The target is a DUF1722 domain-containing protein from Salinicoccus.

Target sequence: MKERGRIEQLWAHEKYSVMYHSQSHYERIRAALKNEPTFETVVSLIESAKAVPPAQGSMTNAFDHMWGYFKNICNEAEKEQYREMKRAFLSGNIAGATLITFLHHLSEKYEVDYLLQSSLLQSEE

Starting nanobody, numbered sequentially along its chain: DVQLVESGGGLVQPGGSLRLSCAYSGSLSRNFYIDWYRQAPGKERELVAGIYIVGGSGADSTNYADSVKGRFTISRDSAKNTVYLQMNSLKPEDTAVYYCNAEVPRRFPTRFYWGQGTQVTVSS

Structure prediction before any mutation:
């Protein structure tokens, strides 16, 4: 059971980075986690996922999933800012790093520890 | 606790259709996954289709295994707390026990729950 605990910690840390890189790899890992994997297998699957260059669609999906933590607790200005930043991102006018920084800021403001421990929000990209 | 009850399995000829239902109840989070898995004898459980159910004003998202894309459709009726798997153009290789799974992704550790399964047999 110690191995499962390590796997769960790794997954909580990496899941949004995986989703950001590839939705299909994210779904494969979700399924693999239900078939009693080894820690080494999960590490390998995560490394494979993060090797996929992120595309606009997978990045947007990760942003929307993390945004779900805030949309019912944040103020109207923050909702408008997310909508505007997402629109600008989809138009190619801002980088994904700008949205990451915004979501990190909201995680700090609203004390969302699960997101603060996410490797995606801790990235310097 | 969360309970999942599958229904709608049966015997069907190749090319036929079935609709599976997964009724869920209990303490699920606002956002959660309902996934369909299947397991043929001697094989590992494999993901068939999934739906990420979003409470409030968000949109649900769906995913499908390559082997079922274009033939199977996952949907939900939130008023009945039920997820459906519409299976069209069934093939003998779709024969398996189909399981409903619920996953609460914003929890550490990840919590997920299995139903008891419903048999689907595609045979002439």
């Amino acid at each position: 059971m110690k191995e499962r605990g390590r796997i769960e910690q790794l997954w909580a840390h990496e899941k949004y980075s995986v989703m950001y890189h590839s939705q299909s790899h994210y779904e494969r890992i979700r399924a693999a986690l239900k078939n009693e994997p080894t820690f080494e297998t999960v590490v390998s699957l995560i490394e494979s996922a993060k090797a996929v260059p992120p595309a606009q669609g997978s990045m947007t999906n990760a942003f929307d999933h993390m945004w779900g933590y805030f949309k019912n607790i944040c103020n109207e200005a923050e909702k408008e800012q997310y909508r505007e930043m997402k629109r600008a991102f989809l138009s190619g006018n801002i980088a994904g790093a700008t949205l990451i920084t915004f979501l990190h800021h909201l995680s700090e403001k609203y004390e969302v520890d699960y997101l603060l421990q996410s490797s995606l929000l801790q990235s310097e990209e | 606790d969360v309970q999942l009850v599958e229904s709608g399995g049966g015997l069907v000829q190749p090319g036929g259709s079935l609709r599976l239902s997964c009724a869920y109840s209990g303490s699920l989070s606002r956002n959660f996954y309902i996934d369909w898995y299947r397991q043929a004898p001697g094989k590992e459980r494999e993901l068939v289709a999934g739906i990420y159910i979003v409470g409030g004003s968000g949109a649900d998202s769906t995913n499908y295994a390559d082997s079922v894309k274009g033939r199977f459709t996952i949907s939900r009726d939130s008023a009945k707390n039920t997820v459906y798997l519409q299976m069209n153009s069934l093939k003998p290789e779709d024969t398996a026990v189909y399981y409903c799974n619920a996953e609460v992704p914003r929890r550490f550790p990840t919590r997920f729950y299995w139903g008891q399964g419903t048999q689907v047999t595609v045979s002439s």

All structures and binding outcomes here come from computation, and none has been measured.

## Positions 58 and 103

Do Gly58→Pro and Glu103→Ile leave the binder's predicted affinity intact?

No, it drops sharply. Gly58 in CDR2 only grazes target Lys71, whereas Glu103 in CDR3 forms salt bridges with target Arg30 and Lys34. Isoleucine cannot pair with those charges, a likely cost, though proline may also contribute. The variant has no reliable placement on the target.

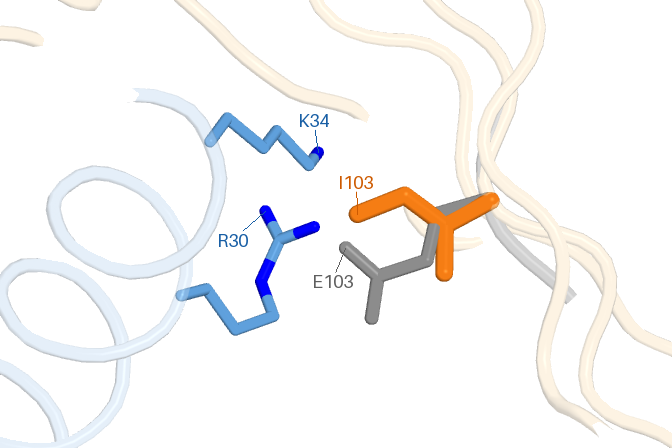
Glu103→Ile is overlaid on the earlier pose, with the old side chain gray, the new one orange, and target Arg30 and Lys34 blue. These views use one predicted model apiece and draw its polar contacts as dashes; the text counts only contacts that most of the models share.

## Positions 52 and 54

Is the variant with Tyr52→His and Val54→Phe predicted to strengthen or weaken binding?

It is predicted to weaken it greatly. In CDR2, Tyr52 rests against target His65, while Val54 has no lasting contact. Histidine may pack less well, or phenylalanine may crowd the loop, but the modelled complex is too uncertain to tell.

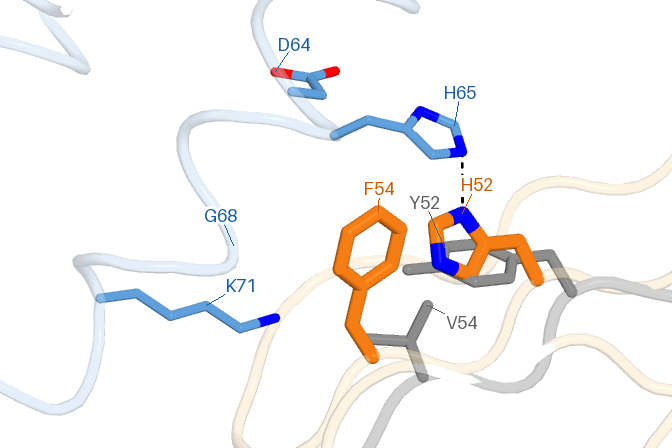
Tyr52→His and Val54→Phe are shown with target Asp64, His65, Gly68 and Lys71.

## Positions 33 and 57

What verdict do Tyr33→Asn and Ser57→Thr earn for binding?

Unfavorable; predicted binding falls steeply, and no dependable complex emerges. Tyr33 in CDR1 hydrogen-bonds to target Tyr26 and lies against target Arg30, and asparagine is probably too short to do both. Ser57 in CDR2 has no regular partner, making it the lesser suspect.

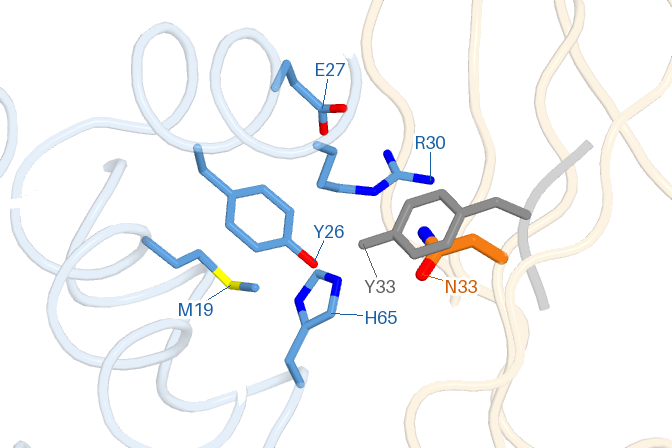
Tyr33→Asn is shown with target Tyr26, Glu27 and Arg30.

## Positions 52 and 112

Would the variant with Tyr52→Ser and Phe112→Asp be preferred over the working design?

No, the working design is predicted to bind far better. The changes remove the rings that meet target His65 and, from CDR3, target Lys34. Aspartate could in principle pair with that lysine, but no trustworthy arrangement shows it doing so.

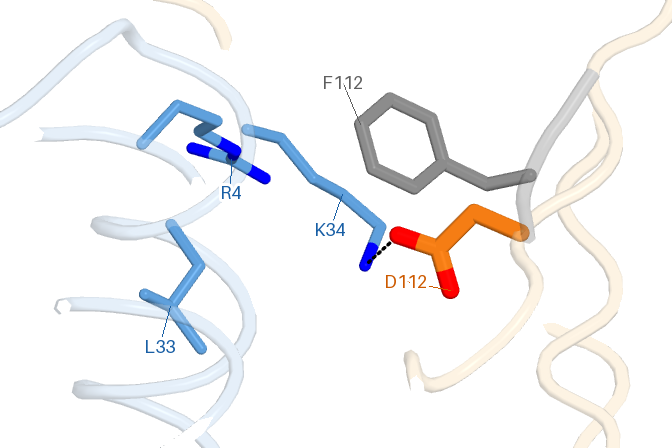
Phe112→Asp is shown with target Arg4, Leu33 and Lys34.

## Positions 110 and 112

Thr110→Met with Phe112→Glu would impair recognition of the target. True?

True, predicted recognition is severely impaired, leaving the new contacts unknown. Thr110 in CDR3 hydrogen-bonds to target Glu8 through both backbone and side chain, and methionine lacks its hydroxyl. An acid also replaces Phe112 again, so either change could be responsible.

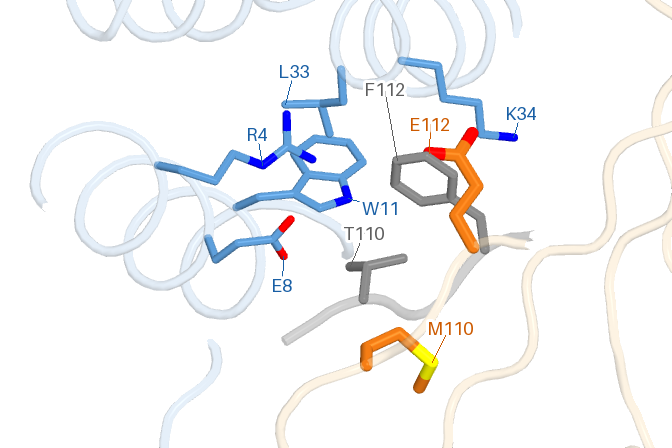
Thr110→Met and Phe112→Glu are overlaid on the earlier pose with target Glu8, Trp11, Leu33 and Lys34.

## Positions 33 and 101

Does predicted affinity stay intact with Tyr33→Pro and Asn101→Leu?

No, it falls a long way, and the binder finds no convincing fit. Proline removes the phenol that meets target Tyr26 and Arg30. Leucine's side chain cannot reproduce the hydrogen bond from Asn101 in CDR3 to target Lys34. Both losses plausibly matter.

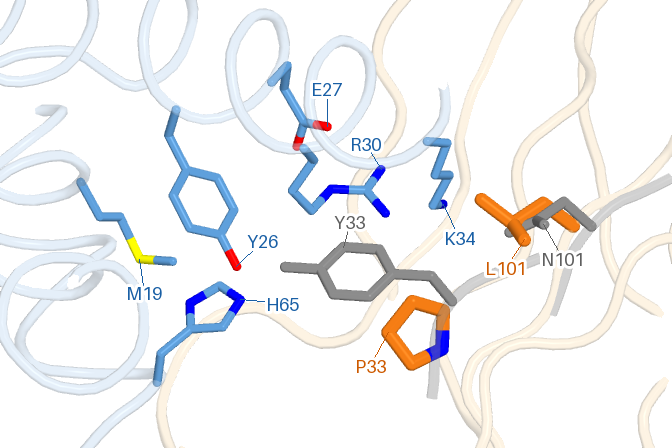
Tyr33→Pro and Asn101→Leu are overlaid on the earlier pose with target Tyr26, Arg30 and Lys34.

## Positions 35 and 108

Are Asp35→Ile and Phe108→Trp expected to strengthen or weaken binding?

They are expected to weaken it drastically. Isoleucine removes the charge with which Asp35 in CDR1 bridges target Arg30 and Lys34. Tryptophan adds bulk where Phe108 in CDR3 touches target Glu8, Gln9 and Ala12. Either could hurt, and there is no credible structure to consult.

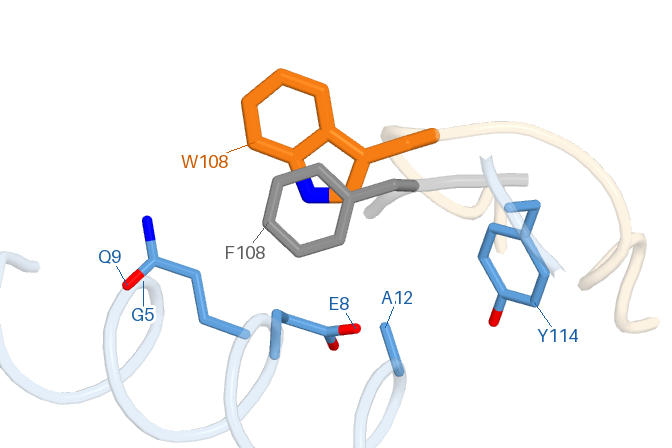
Phe108→Trp is overlaid on the earlier pose with target Glu8, Gln9 and Ala12.

## Positions 57 and 105

What is the verdict on Ser57→Asn with Pro105→Arg?

Unfavorable; computed binding goes far down, and the placement becomes uncertain. Ser57 holds no stable contact, but the backbone of Pro105 hydrogen-bonds to target Lys15. Arginine may loosen CDR3 while bringing positive charge toward an already positive patch.

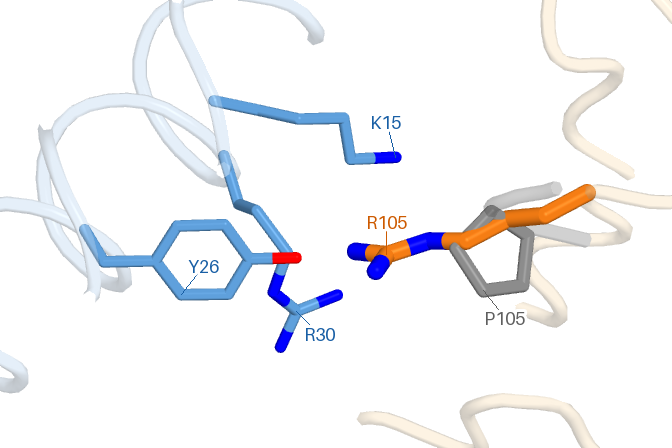
Pro105→Arg is overlaid on the earlier pose with target Lys15, Tyr26 and Arg30.

## Positions 57 and 58

Would Ser57→Asp with Gly58→Glu be preferred over the working design?

Yes, this variant is predicted to bind better, and it replaces the starting sequence as the working design. Glu58 forms a salt bridge with target Lys71, which glycine only brushed. Asp57, like serine, has no consistent contact, so the bridge is the likelier explanation, although neither change is tested alone.

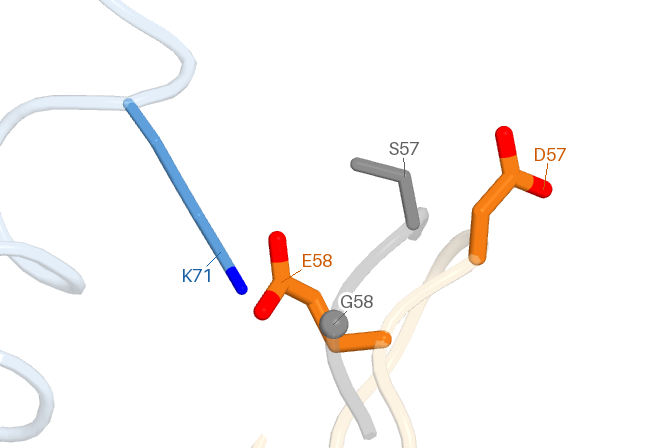
Ser57→Asp and Gly58→Glu are shown with target Lys71.

## Positions 108 and 109

Phe108→Ser with Pro109→Ala would impair recognition. True?

Not true; predicted recognition improves greatly, and both changes are kept. Ser108 only skims the target, while Ala109 retains proline's contact with target Glu8 and adds target Gln9.

The binder also shifts. Its Glu44 meets target Asn35, its Gly55 backbone hydrogen-bonds to target Asn72, and its Glu103 hydrogen-bonds to target Trp11. Packing by binder Tyr37, Asn63 and Glu103 against target Ala31, Glu27 and Lys34, respectively, is lost. A smaller, more flexible CDR3 tip may let the whole binder settle better.

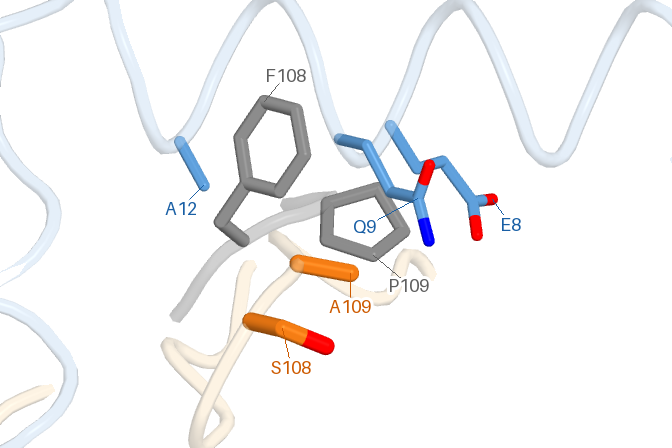
Phe108→Ser and Pro109→Ala are shown with target Glu8, Gln9 and Ala12, the old binder overlaid on the new pose.

## Positions 30 and 33

Do Arg30→Met and Tyr33→Trp, both in the binder's CDR1, leave predicted affinity intact?

Yes, it stays about the same, and the changes are not adopted. Met30 leans on target Tyr69, which the arginine scarcely reached. Trp33 preserves the hydrogen bond to target Tyr26 and the packing against target Arg30, suggesting that another hydrogen-bonding aromatic can serve here.

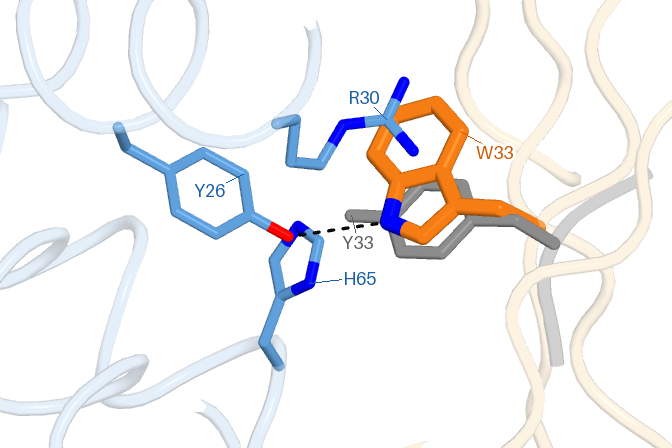
Tyr33→Trp is shown with target Tyr26, Arg30 and His65.

## Positions 30 and 35

Is the binder variant with Arg30→Gly and Asp35→Glu predicted to strengthen or weaken binding?

It is predicted to strengthen it, and becomes the working design. Glu35 keeps the salt bridges to target Arg30 and Lys34, while Gly30 gives up glancing contact with target Tyr69 and Ile73. Binder Asn101 loses its hydrogen bond to target Lys34, and binder Glu103 loses a salt bridge to target Lys15. These contacts do not explain the gain.

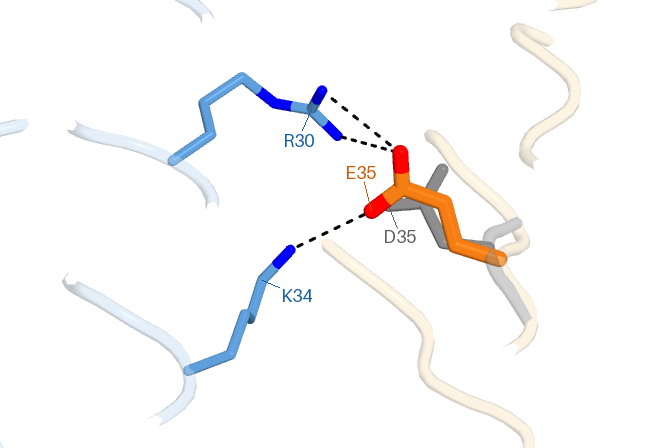
Asp35→Glu is shown with target Arg30 and Lys34.

## Positions 101 and 107

What verdict would you give Asn101→Tyr with Arg107→Trp?

Unfavorable; predicted binding plunges, with no well-defined complex. Arg107 in CDR3 forms a salt bridge with target Asp113 and pairs backbone to backbone with target Tyr114. Tryptophan forfeits the charge, and tyrosine may be too large where Asn101 sits against target Lys34.

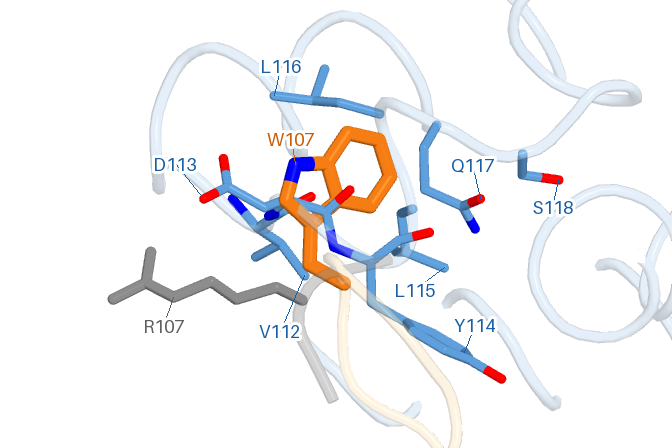
Arg107→Trp is overlaid on the earlier pose with target Asp113, Tyr114 and Gln117.

## Positions 33 and 110

Would the variant with Tyr33→Asp and Thr110→Ser be preferred over the working design?

No, the working design is modelled to bind better. Asp33 gains a salt bridge to target Arg30 but loses the ring's packing and the hydrogen bond to target Tyr26. Ser110 keeps threonine's hydrogen bonds to target Glu8 and Tyr114 but no longer presses against target Trp11. Among other rearrangements, binder Tyr52 leaves target His65, and binder Glu103 swaps target Lys34 for Lys15. The new contacts apparently do not repay the losses.

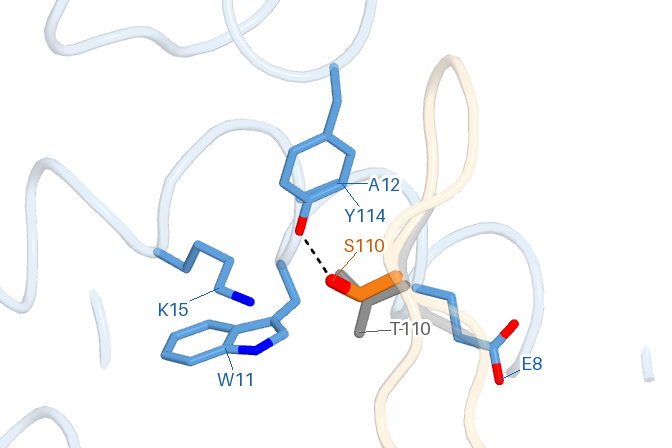
Thr110→Ser is shown with target Glu8, Trp11 and Tyr114.

## Positions 103 and 112

Glu103→Trp with Phe112→Trp would impair recognition. True?

True, predicted recognition is much poorer. In the working design, Glu103 bonds with target Trp11, Arg30 and Lys34, and Phe112 nestles against target Glu8, Leu33 and Lys34. The variant sits differently, with Trp103 against target Leu10 and Phe39, and Trp112 just reaching target Val43 and Glu47. Lost charge and added bulk probably spoil the original fit.

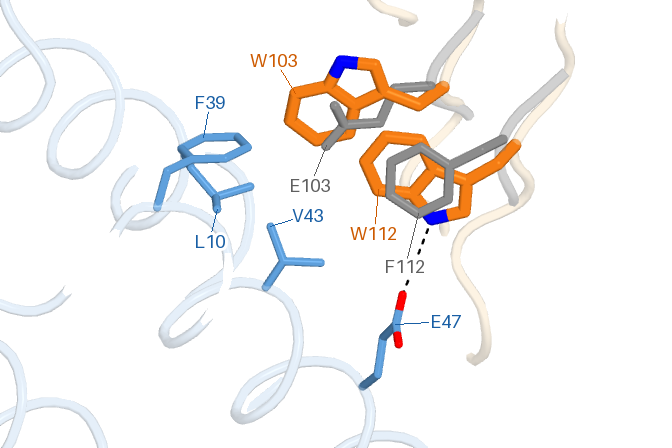
Glu103→Trp and Phe112→Trp are shown with target Leu10, Phe39, Val43 and Glu47, the old binder overlaid on the new pose.

## The resulting design

Which design comes out best?

It carries Arg30→Gly, Asp35→Glu, Ser57→Asp, Gly58→Glu, Phe108→Ser and Pro109→Ala, and is predicted to bind far better than the start.

Final sequence: DVQLVESGGGLVQPGGSLRLSCAYSGSLSGNFYIEWYRQAPGKERELVAGIYIVGGDEADSTNYADSVKGRFTISRDSAKNTVYLQMNSLKPEDTAVYYCNAEVPRRSATRFYWGQGTQVTVSS

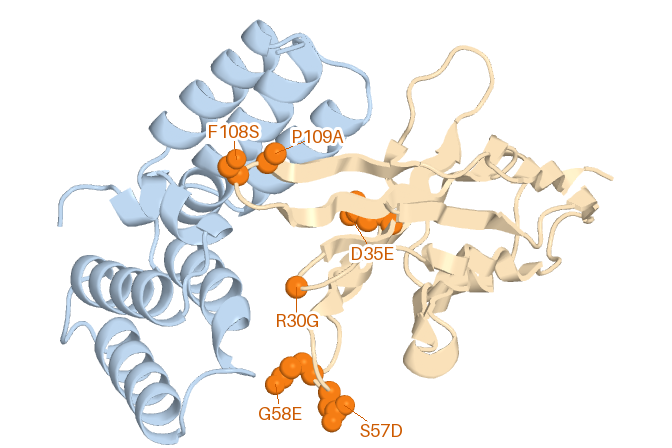
The final complex shows the target in pale blue and the binder in pale orange, with side chains that differ from the start as orange spheres.

What does this target want from a binder?

The predictions favor acids at binder positions 35 and 103, facing target Arg30 and Lys34, and at 58, facing target Lys71, with Arg107 opposite target Asp113. They favor a hydrogen-bonding aromatic at binder position 33, Tyr52 against target His65, Phe112 and a compact Asn101 beside target Lys34, Thr110 against target Trp11, and small residues at 108 and 109.

They disfavor hydrophobic replacements at binder positions 35 and 103, losing the aromatic ring at 33, acids at 112, and bulk at 101. Because every variant pairs two changes, each single-position preference remains an inference.